User: The target is hypoxanthine phosphoribosyltransferase.

Target sequence: MGDKIYLDSNEMLRDSFTLARLIYDSGFLPDVLVALWRGGTPIGIAIHEFLAFKGVKCYHTSLKVCSYTAIGERCEPSIDNIKSITEIVDSETKVLIVDDIFDSGATVRAIREELVELTDNVRVATLYYRPEHNITDFTPEYYLKETDTWLVFPHELVDLTPDEIREKDPLIFSICGLEQE

Starting binder sequence: GLSVDDIELSPEELEQIEAAVEYYRAFRAAKKAGDKKLAAVFYDKIEAAAARLGMSERQFRRFFYELDDVVNSPMDEVERLVREILLAGQRQ

Backbone model:
């Protein structure tokens, strides 16, 4: 497998607060913050905390976009919990969508399509952006870093090899019980 | 544990790998030409092929990322990549 970068949890938290500061300084103060499950959730928590610290109150929740059936067949995207958002959004509502990386953009596109007839005030914030994989006609309004390498996030285990888990964090490797192999 | 060589791919799965490589070449050509709609079409076809291989969404994103390195390699190298990705997801 190709080169990869293992992201540090503390650095990711600091980056999340930096992203929150960019959003705040832009003057786009969201009424609704939507963190995409899974990787967007830790980032959305930090952004929500920072905005609350600055006196900005917003409704916060998470969404999951599913593009696969239980038997592994690709299907049209479905969005768990979308009604919790569409039922409270009107034309003046400012919505912030938060994820860890904007890769193809397909997930964000699906959510934007659900909101397009309700409000024009939708913005996207991610820590990373991968332009070479973007299949949409838009980009995240807020991001910190462009990437052309594979990123391994602090919470990831399932799709990693034992060697990758060891490289990520030797203590996590031990916690996983992999030293016995 | 299981090794890469223990993962057997059916003839149908091997056809999906070949299709994914062909679609990836088309994806790159469309991106280079600035044809965003066509690029999205081939991206979706690669994703469908990966789903037929039993890949999760995260495994697909890894596969798509790695295809750039192996697209011009012999097919047995691409097959090995697929086995490696599937093995990682089936560690348990």
């Amino acid at each position: 497998m190709g080169d990869k970068i293992y992201l540090d949890s503390n650095e990711m938290l600091r980056d999340s607060f930096t992203l929150a500061r960019l959003i705040y300084d832009s003057g786009f103060l969201p009424d609704v913050l939507v963190a995409l499950w899974r990787g967007g959730t830790p980032i959305g928590i930090a952004i929500h905390e920072f905005l609350a610290f600055k006196g900005v109150k917003c409704y916060h929740t998470s969404l999951k976009v599913c593009s696969y059936t239980a038997i592994g067949e690709r299907c049209e995207p479905s969005i768990d919990n979308i009604k919790s958002i569409t039922e409270i959004v009107d034309s003046e509502t400012k919505v912030l969508i938060v994820d860890d990386i904007f890769d193809s953009g397909a997930t964000v596109r699906a959510i934007r399509e659900e909101l397009v007839e309700l409000t024009d005030n939708v913005r996207v914030a991610t820590l990373y952006y991968r332009p070479e994989h973007n299949i949409t006609d838009f980009t995240p309004e807020y991001y910190l870093k462009e990437t052309d390498t594979w990123l391994v996030f602090p919470h990831e285990l399932v799709d990693l090899t034992p060697d990758e888990i060891r490289e990520k964090d030797p203590l996590i490797f031990s916690i996983c019980g992999l030293e016995q192999e | 544990g299981l090794s890469v060589d223990d993962i057997e791919l059916s003839p149908e799965e091997l056809e999906q790998i070949e299709a994914a490589v062909e679609y990836y070449r088309a994806f790159r050509a469309a991106k280079k030409a600035g044809d965003k709609k066509l690029a999205a079409v081939f991206y979706d076809k690669i994703e469908a092929a990966a789903a037929r291989l039993g890949m999760s969404e995260r495994q697909f994103r890894r596969f798509f990322y790695e295809l750039d390195d192996v697209v011009n390699s012999p097919m047995d190298e691409v097959e090995r990549l697929v086995r490696e990705i599937l093995l990682a997801g089936q560690r348990q």

Every structure and binding outcome discussed here is a computational prediction, not a measurement.

What happens when the binder's Arg91 goes to Asn?

Reply: Predicted affinity stays about the same, so the starting design remains the parent sequence. This loop residue still lies against the target's Pro162, but neutral Asn loses the salt bridge to Glu181, which apparently contributes little.

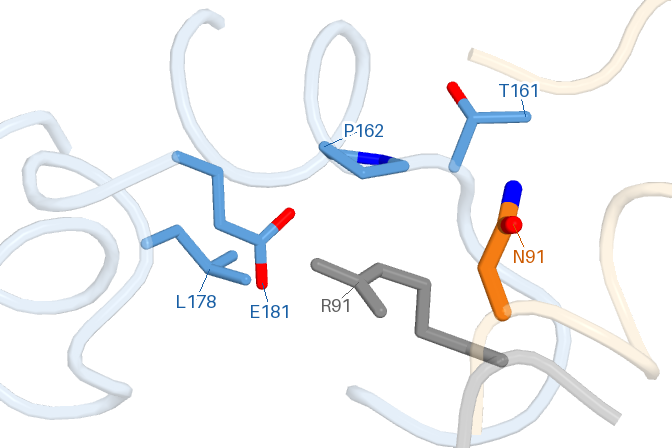
Arg91 to Asn near Pro162 and Glu181, with the old side chain gray, the new one orange and target residues blue. Only one of the repeated predictions is pictured each time, with dashes for its possible hydrogen bonds; the text goes by what most predictions agree on, which may be fewer bonds.

User: What about Arg62 to His with Tyr65 to Gln, in helix 3?

Reply: The variant ranks far lower and is dropped. In the parent, both residues rest on the target's Trp150. Arg62 also reaches Met1, while Tyr65 meets Arg130, His133 and Thr149 and hydrogen-bonds to the Trp150 backbone. The variant cannot be placed reliably on the target, so its contacts are unknown. Smaller side chains may leave Trp150 poorly covered, though either edit could be responsible.

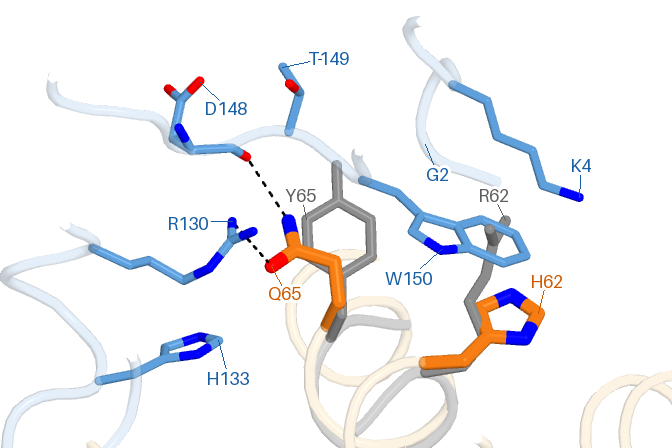
Arg62 to His and Tyr65 to Gln, with the target's Lys4, His133 and Trp150.

User: Lys36 to Ser in helix 2, and Phe64 to Tyr in helix 3?

Reply: The modelled interaction gets weaker, and neither is kept. Ser36, like Lys, only grazes the target's loop around Thr136. Tyr64 stays against the target's His133 and adds a hydrogen bond to its backbone, while the binder's Tyr43 gains one to Ser104. These contacts do not explain the decline.

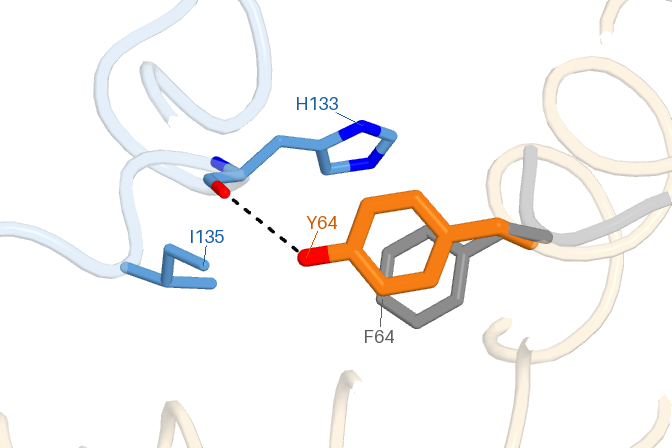
Phe64 to Tyr beside the target's His133 and Ile135.

User: How do Phe60 to Trp in helix 3 and Ile85 to Phe in helix 4 fare?

Reply: They score below the parent sequence, which stays. The larger Trp60 settles against the target's Tyr68, which Phe only brushed. However, position 85 loses its faint contact with the target's Met1, and the binder's Arg61 leaves Trp150. The added bulk may disturb how the helices sit.

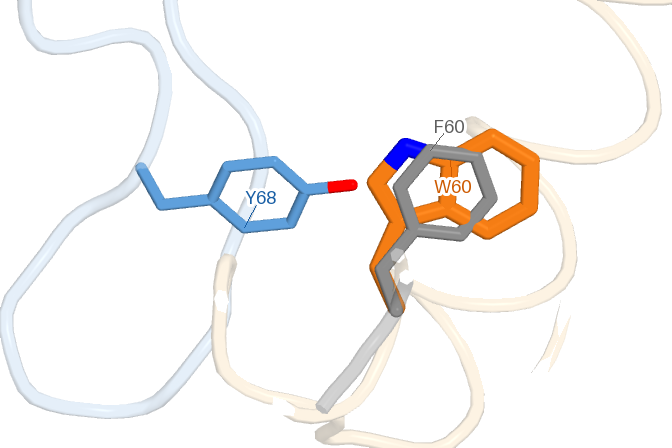
Phe60 to Trp next to the target's Tyr68.

User: And Asp69 to Pro in helix 3, with Ile85 to Ala?

Reply: The ranking hardly moves, so the parent sequence stands. Asp69 was just within reach of the target's Gly2, whereas nonpolar Pro69 rests on Met1. Ala85 has no lasting target contact, and the binder's Glu66 loses both Met1 and its hydrogen bond to the Gly2 backbone. Gains and losses may cancel.

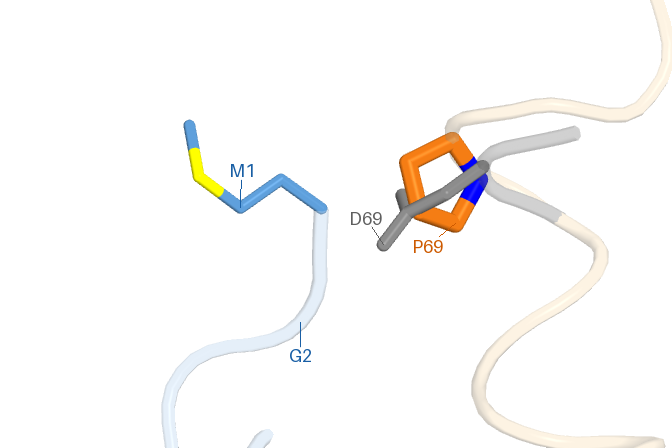
Asp69 to Pro by the target's Met1 and Gly2.

User: What do Arg58 to Gln and Arg61 to Leu do in helix 3?

Reply: Predicted affinity is essentially unchanged, and the edits are left behind. Gln58 still touches the target's Asp159 but gives up salt bridges to it and Glu156. It also removes a positive charge near the target's Arg38, which may compensate. The shorter Leu61 only skims Trp150, where Arg made firm contact.

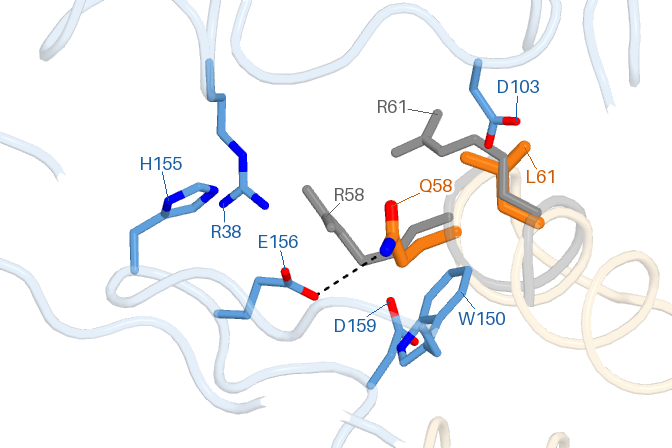
Arg58 to Gln and Arg61 to Leu among the target's Arg38, Trp150, Glu156 and Asp159.

User: What about Asp44 to Glu and Glu47 to Ala, in helix 2?

Reply: Predicted affinity rises, and this variant becomes the parent sequence. Both original residues formed salt bridges with the target's Arg74. Glu44 keeps its bridge, while Ala47 simply lies against Arg74 and gives up Glu47's hydrogen bond and packing with Tyr68. A longer acid beside a small neighbor may suit Arg74 better than adjacent acids do, but neither edit is tested alone.

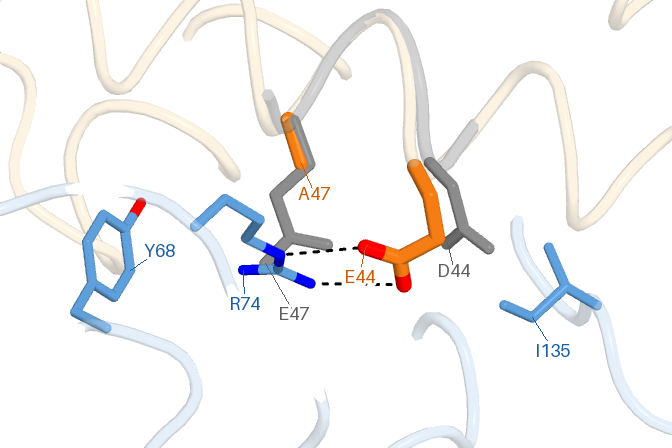
Asp44 to Glu and Glu47 to Ala, with the target's Tyr68 and Arg74.

User: Ala51 to Asn in helix 2, together with Gln59 to Glu in helix 3?

Reply: This pair ranks lower and is discarded. Asn51 keeps Ala's contact with the target's Tyr68, adding Glu73 and a hydrogen bond to the Arg74 backbone. Glu59 loses Gln's contact with the target's Asp159, plausibly because the acids repel. The binder's Arg61, Arg62 and Glu66 also lose contacts, suggesting that helix 3 loosens.

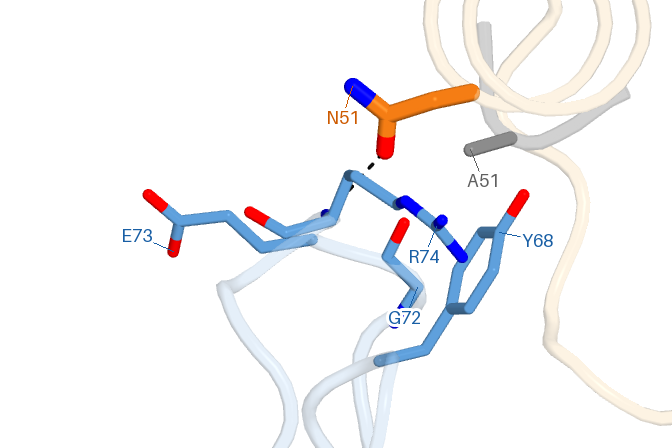
Ala51 to Asn near the target's Tyr68, Glu73 and Arg74.

User: How about Arg61 to Lys and Tyr65 to Phe?

Reply: The variant scores level with the parent sequence and is not adopted. Lys61 lies on the target's Trp150 as Arg did. Phe65 keeps the ring's packing against Arg130, His133, Thr149 and Trp150, but loses Tyr's hydrogen bonds to the Asp148 and Trp150 backbones. In this setting, the ring seems to matter more than the hydroxyl.

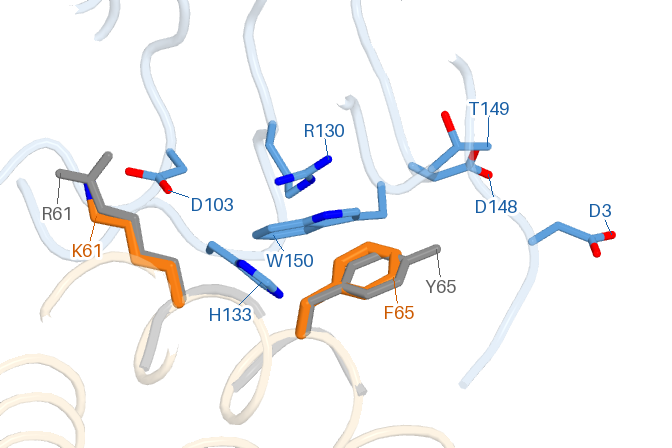
Arg61 to Lys and Tyr65 to Phe around the target's His133, Thr149 and Trp150.

User: And Lys36 to Thr with Tyr43 to Val, both in helix 2?

Reply: Predicted affinity falls, so the parent sequence is retained. Lys36 reaches the target's Asp137 in this parent, and Tyr43 lies across Ser104 and Ile135. Thr36 loses Asp137, while Val43 loses Ser104 and scarcely meets Ile135. Both replacements are probably too short for these loops.

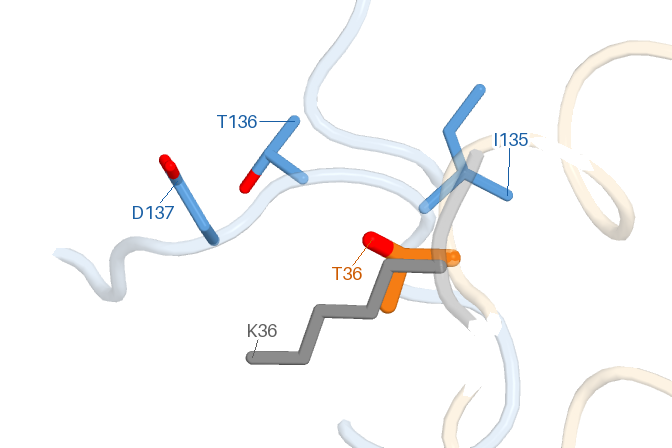
Lys36 to Thr beside the target's Ile135, Thr136 and Asp137.

User: What follows from Lys31 to Glu in helix 1 and Ala39 to Val in helix 2?

Reply: The modelled interaction weakens, and both are set aside. Lys31 donates hydrogen bonds to the backbone of the target's Pro131 and Asn134. Glu cannot do that, and it brings negative charge near Glu132. Val39 fits against Ile135 more closely than Ala did. Helix 2 also gains salt bridges to the target's Arg109 and Glu73, but Ala47 leaves Arg74 and Ala51 leaves Tyr68. The charge reversal is a plausible cause, though it is not isolated.

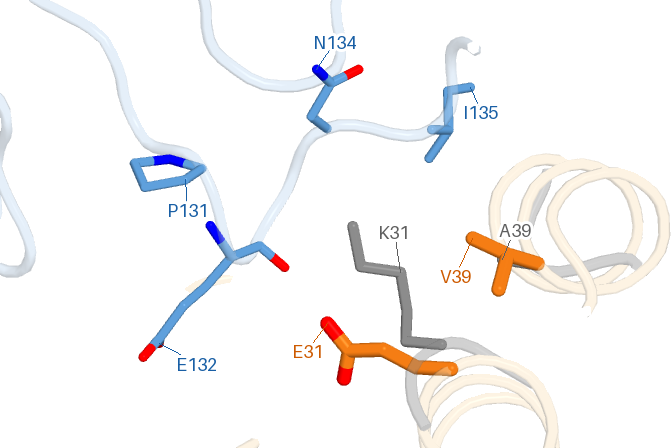
Lys31 to Glu and Ala39 to Val along the target's Pro131, Glu132, Asn134 and Ile135.

User: Glu84 to Tyr, in helix 4?

Reply: It scores above the parent sequence and takes its place. Glu84 made only glancing contact with the target's Met1. Tyr packs against Met1 and Thr161 and hydrogen-bonds to Glu164, so a ring with a polar tip appears to suit this mixed surface. The binder's Ser56, Glu57 and Tyr65 also gain hydrogen bonds, although Arg62 leaves Met1. As the only edit, Tyr84 earns the credit.

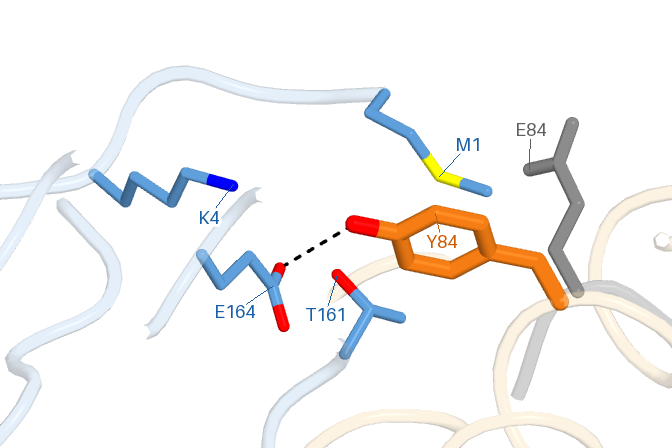
Glu84 to Tyr among the target's Met1, Lys4, Thr161 and Glu164.

User: What about Gln59 to Arg in helix 3 and Leu81 to Val in helix 4?

Reply: The modelled interaction gets stronger, making this the new parent sequence. Arg59 keeps Gln's contact with the target's Asp159, adding a salt bridge to it and a hydrogen bond to the Val158 backbone. Val81 touches Met1 as Leu did. The binder's Asp68 gains a hydrogen bond to His133, and Tyr65 trades Arg130 and Asp148 for Gly2. Charge pairing at 59 would fit the earlier decline with Glu there, but both variants carry another edit.

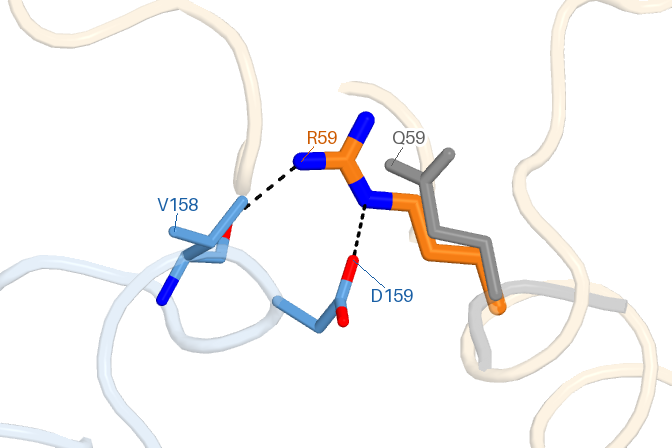
Gln59 to Arg beside the target's Val158 and Asp159.

User: And Arg58 to Tyr with Tyr65 to Phe?

Reply: Predicted affinity falls sharply, and the parent sequence stays. Tyr58 still touches the target's Trp150 and Asp159, but loses Arg's salt bridge to Glu156, hydrogen bond to the Leu151 backbone and contact with Phe153. Phe65 packs broadly but lacks Tyr's hydrogen bonds to the Asp3 and Trp150 backbones. The binder's Glu57, Arg59 and Arg61 lose contacts too. Earlier parents tolerated Gln58 and Phe65 in other pairs, so Tyr58 may fit poorly, or the original residues may matter more now.

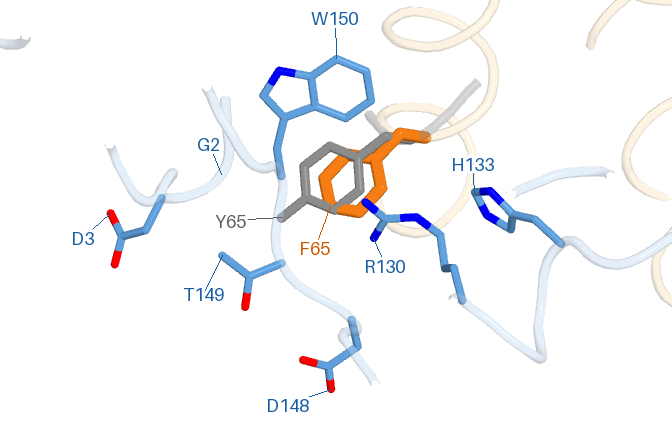
Tyr65 to Phe with the target's Asp3, His133, Thr149 and Trp150.

User: What do Arg62 to Lys and Tyr84 to Asp give?

Reply: The variant ranks lower and is not carried forward. Lys62 stays on the target's Trp150, still near positively charged Lys4, but loses Arg's salt bridge to Glu164. Asp84 loses all of Tyr's contacts, with Met1, Lys4, Thr161 and Glu164. This agrees with Tyr outperforming an acid at 84 earlier, though Lys62 may contribute.

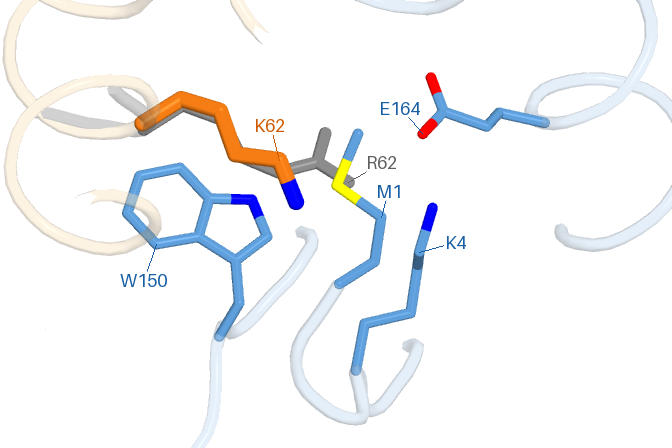
Arg62 to Lys near the target's Lys4, Trp150 and Glu164.

User: Which design is best overall?

Reply: The one carrying Asp44 to Glu, Glu47 to Ala, Gln59 to Arg, Leu81 to Val and Glu84 to Tyr. It ranks far above the start, with a confidently predicted interface.

Final sequence: GLSVDDIELSPEELEQIEAAVEYYRAFRAAKKAGDKKLAAVFYEKIAAAAARLGMSERRFRRFFYELDDVVNSPMDEVERVVRYILLAGQRQ

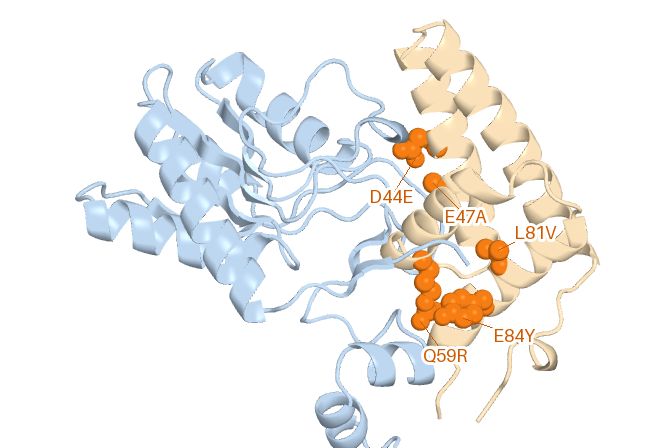
The final complex, with the target pale blue, the binder pale orange and side chains that differ from the start as orange spheres.

User: What does this target want from a binder?

Reply: The predictions favor a helix 3 that covers the target's Trp150 with long side chains and an aromatic ring at 65, and offers arginines at 58, 59 and 62 to the target's Glu156, Asp159 and Glu164. The clearest single preference is Tyr at 84, against the target's Met1, Thr161 and Glu164, with a nonpolar residue at 81.

Other preferences come from paired edits and are less certain. The predictions favor Glu44 with a small residue at 47 facing the target's Arg74, a ring at 43 over Ile135, and lysines at 31 and 36 reaching the surrounding loop. Positions 61 and 91 look more forgiving.

They disfavor acids at 31, 59 and 84, and the pairs that shrink 62 and 65, shorten 36 and 43, enlarge 60 and 85, or combine Tyr58 with Phe65. An added hydrogen bond, as at 51 or 64, does not by itself ensure higher predicted affinity.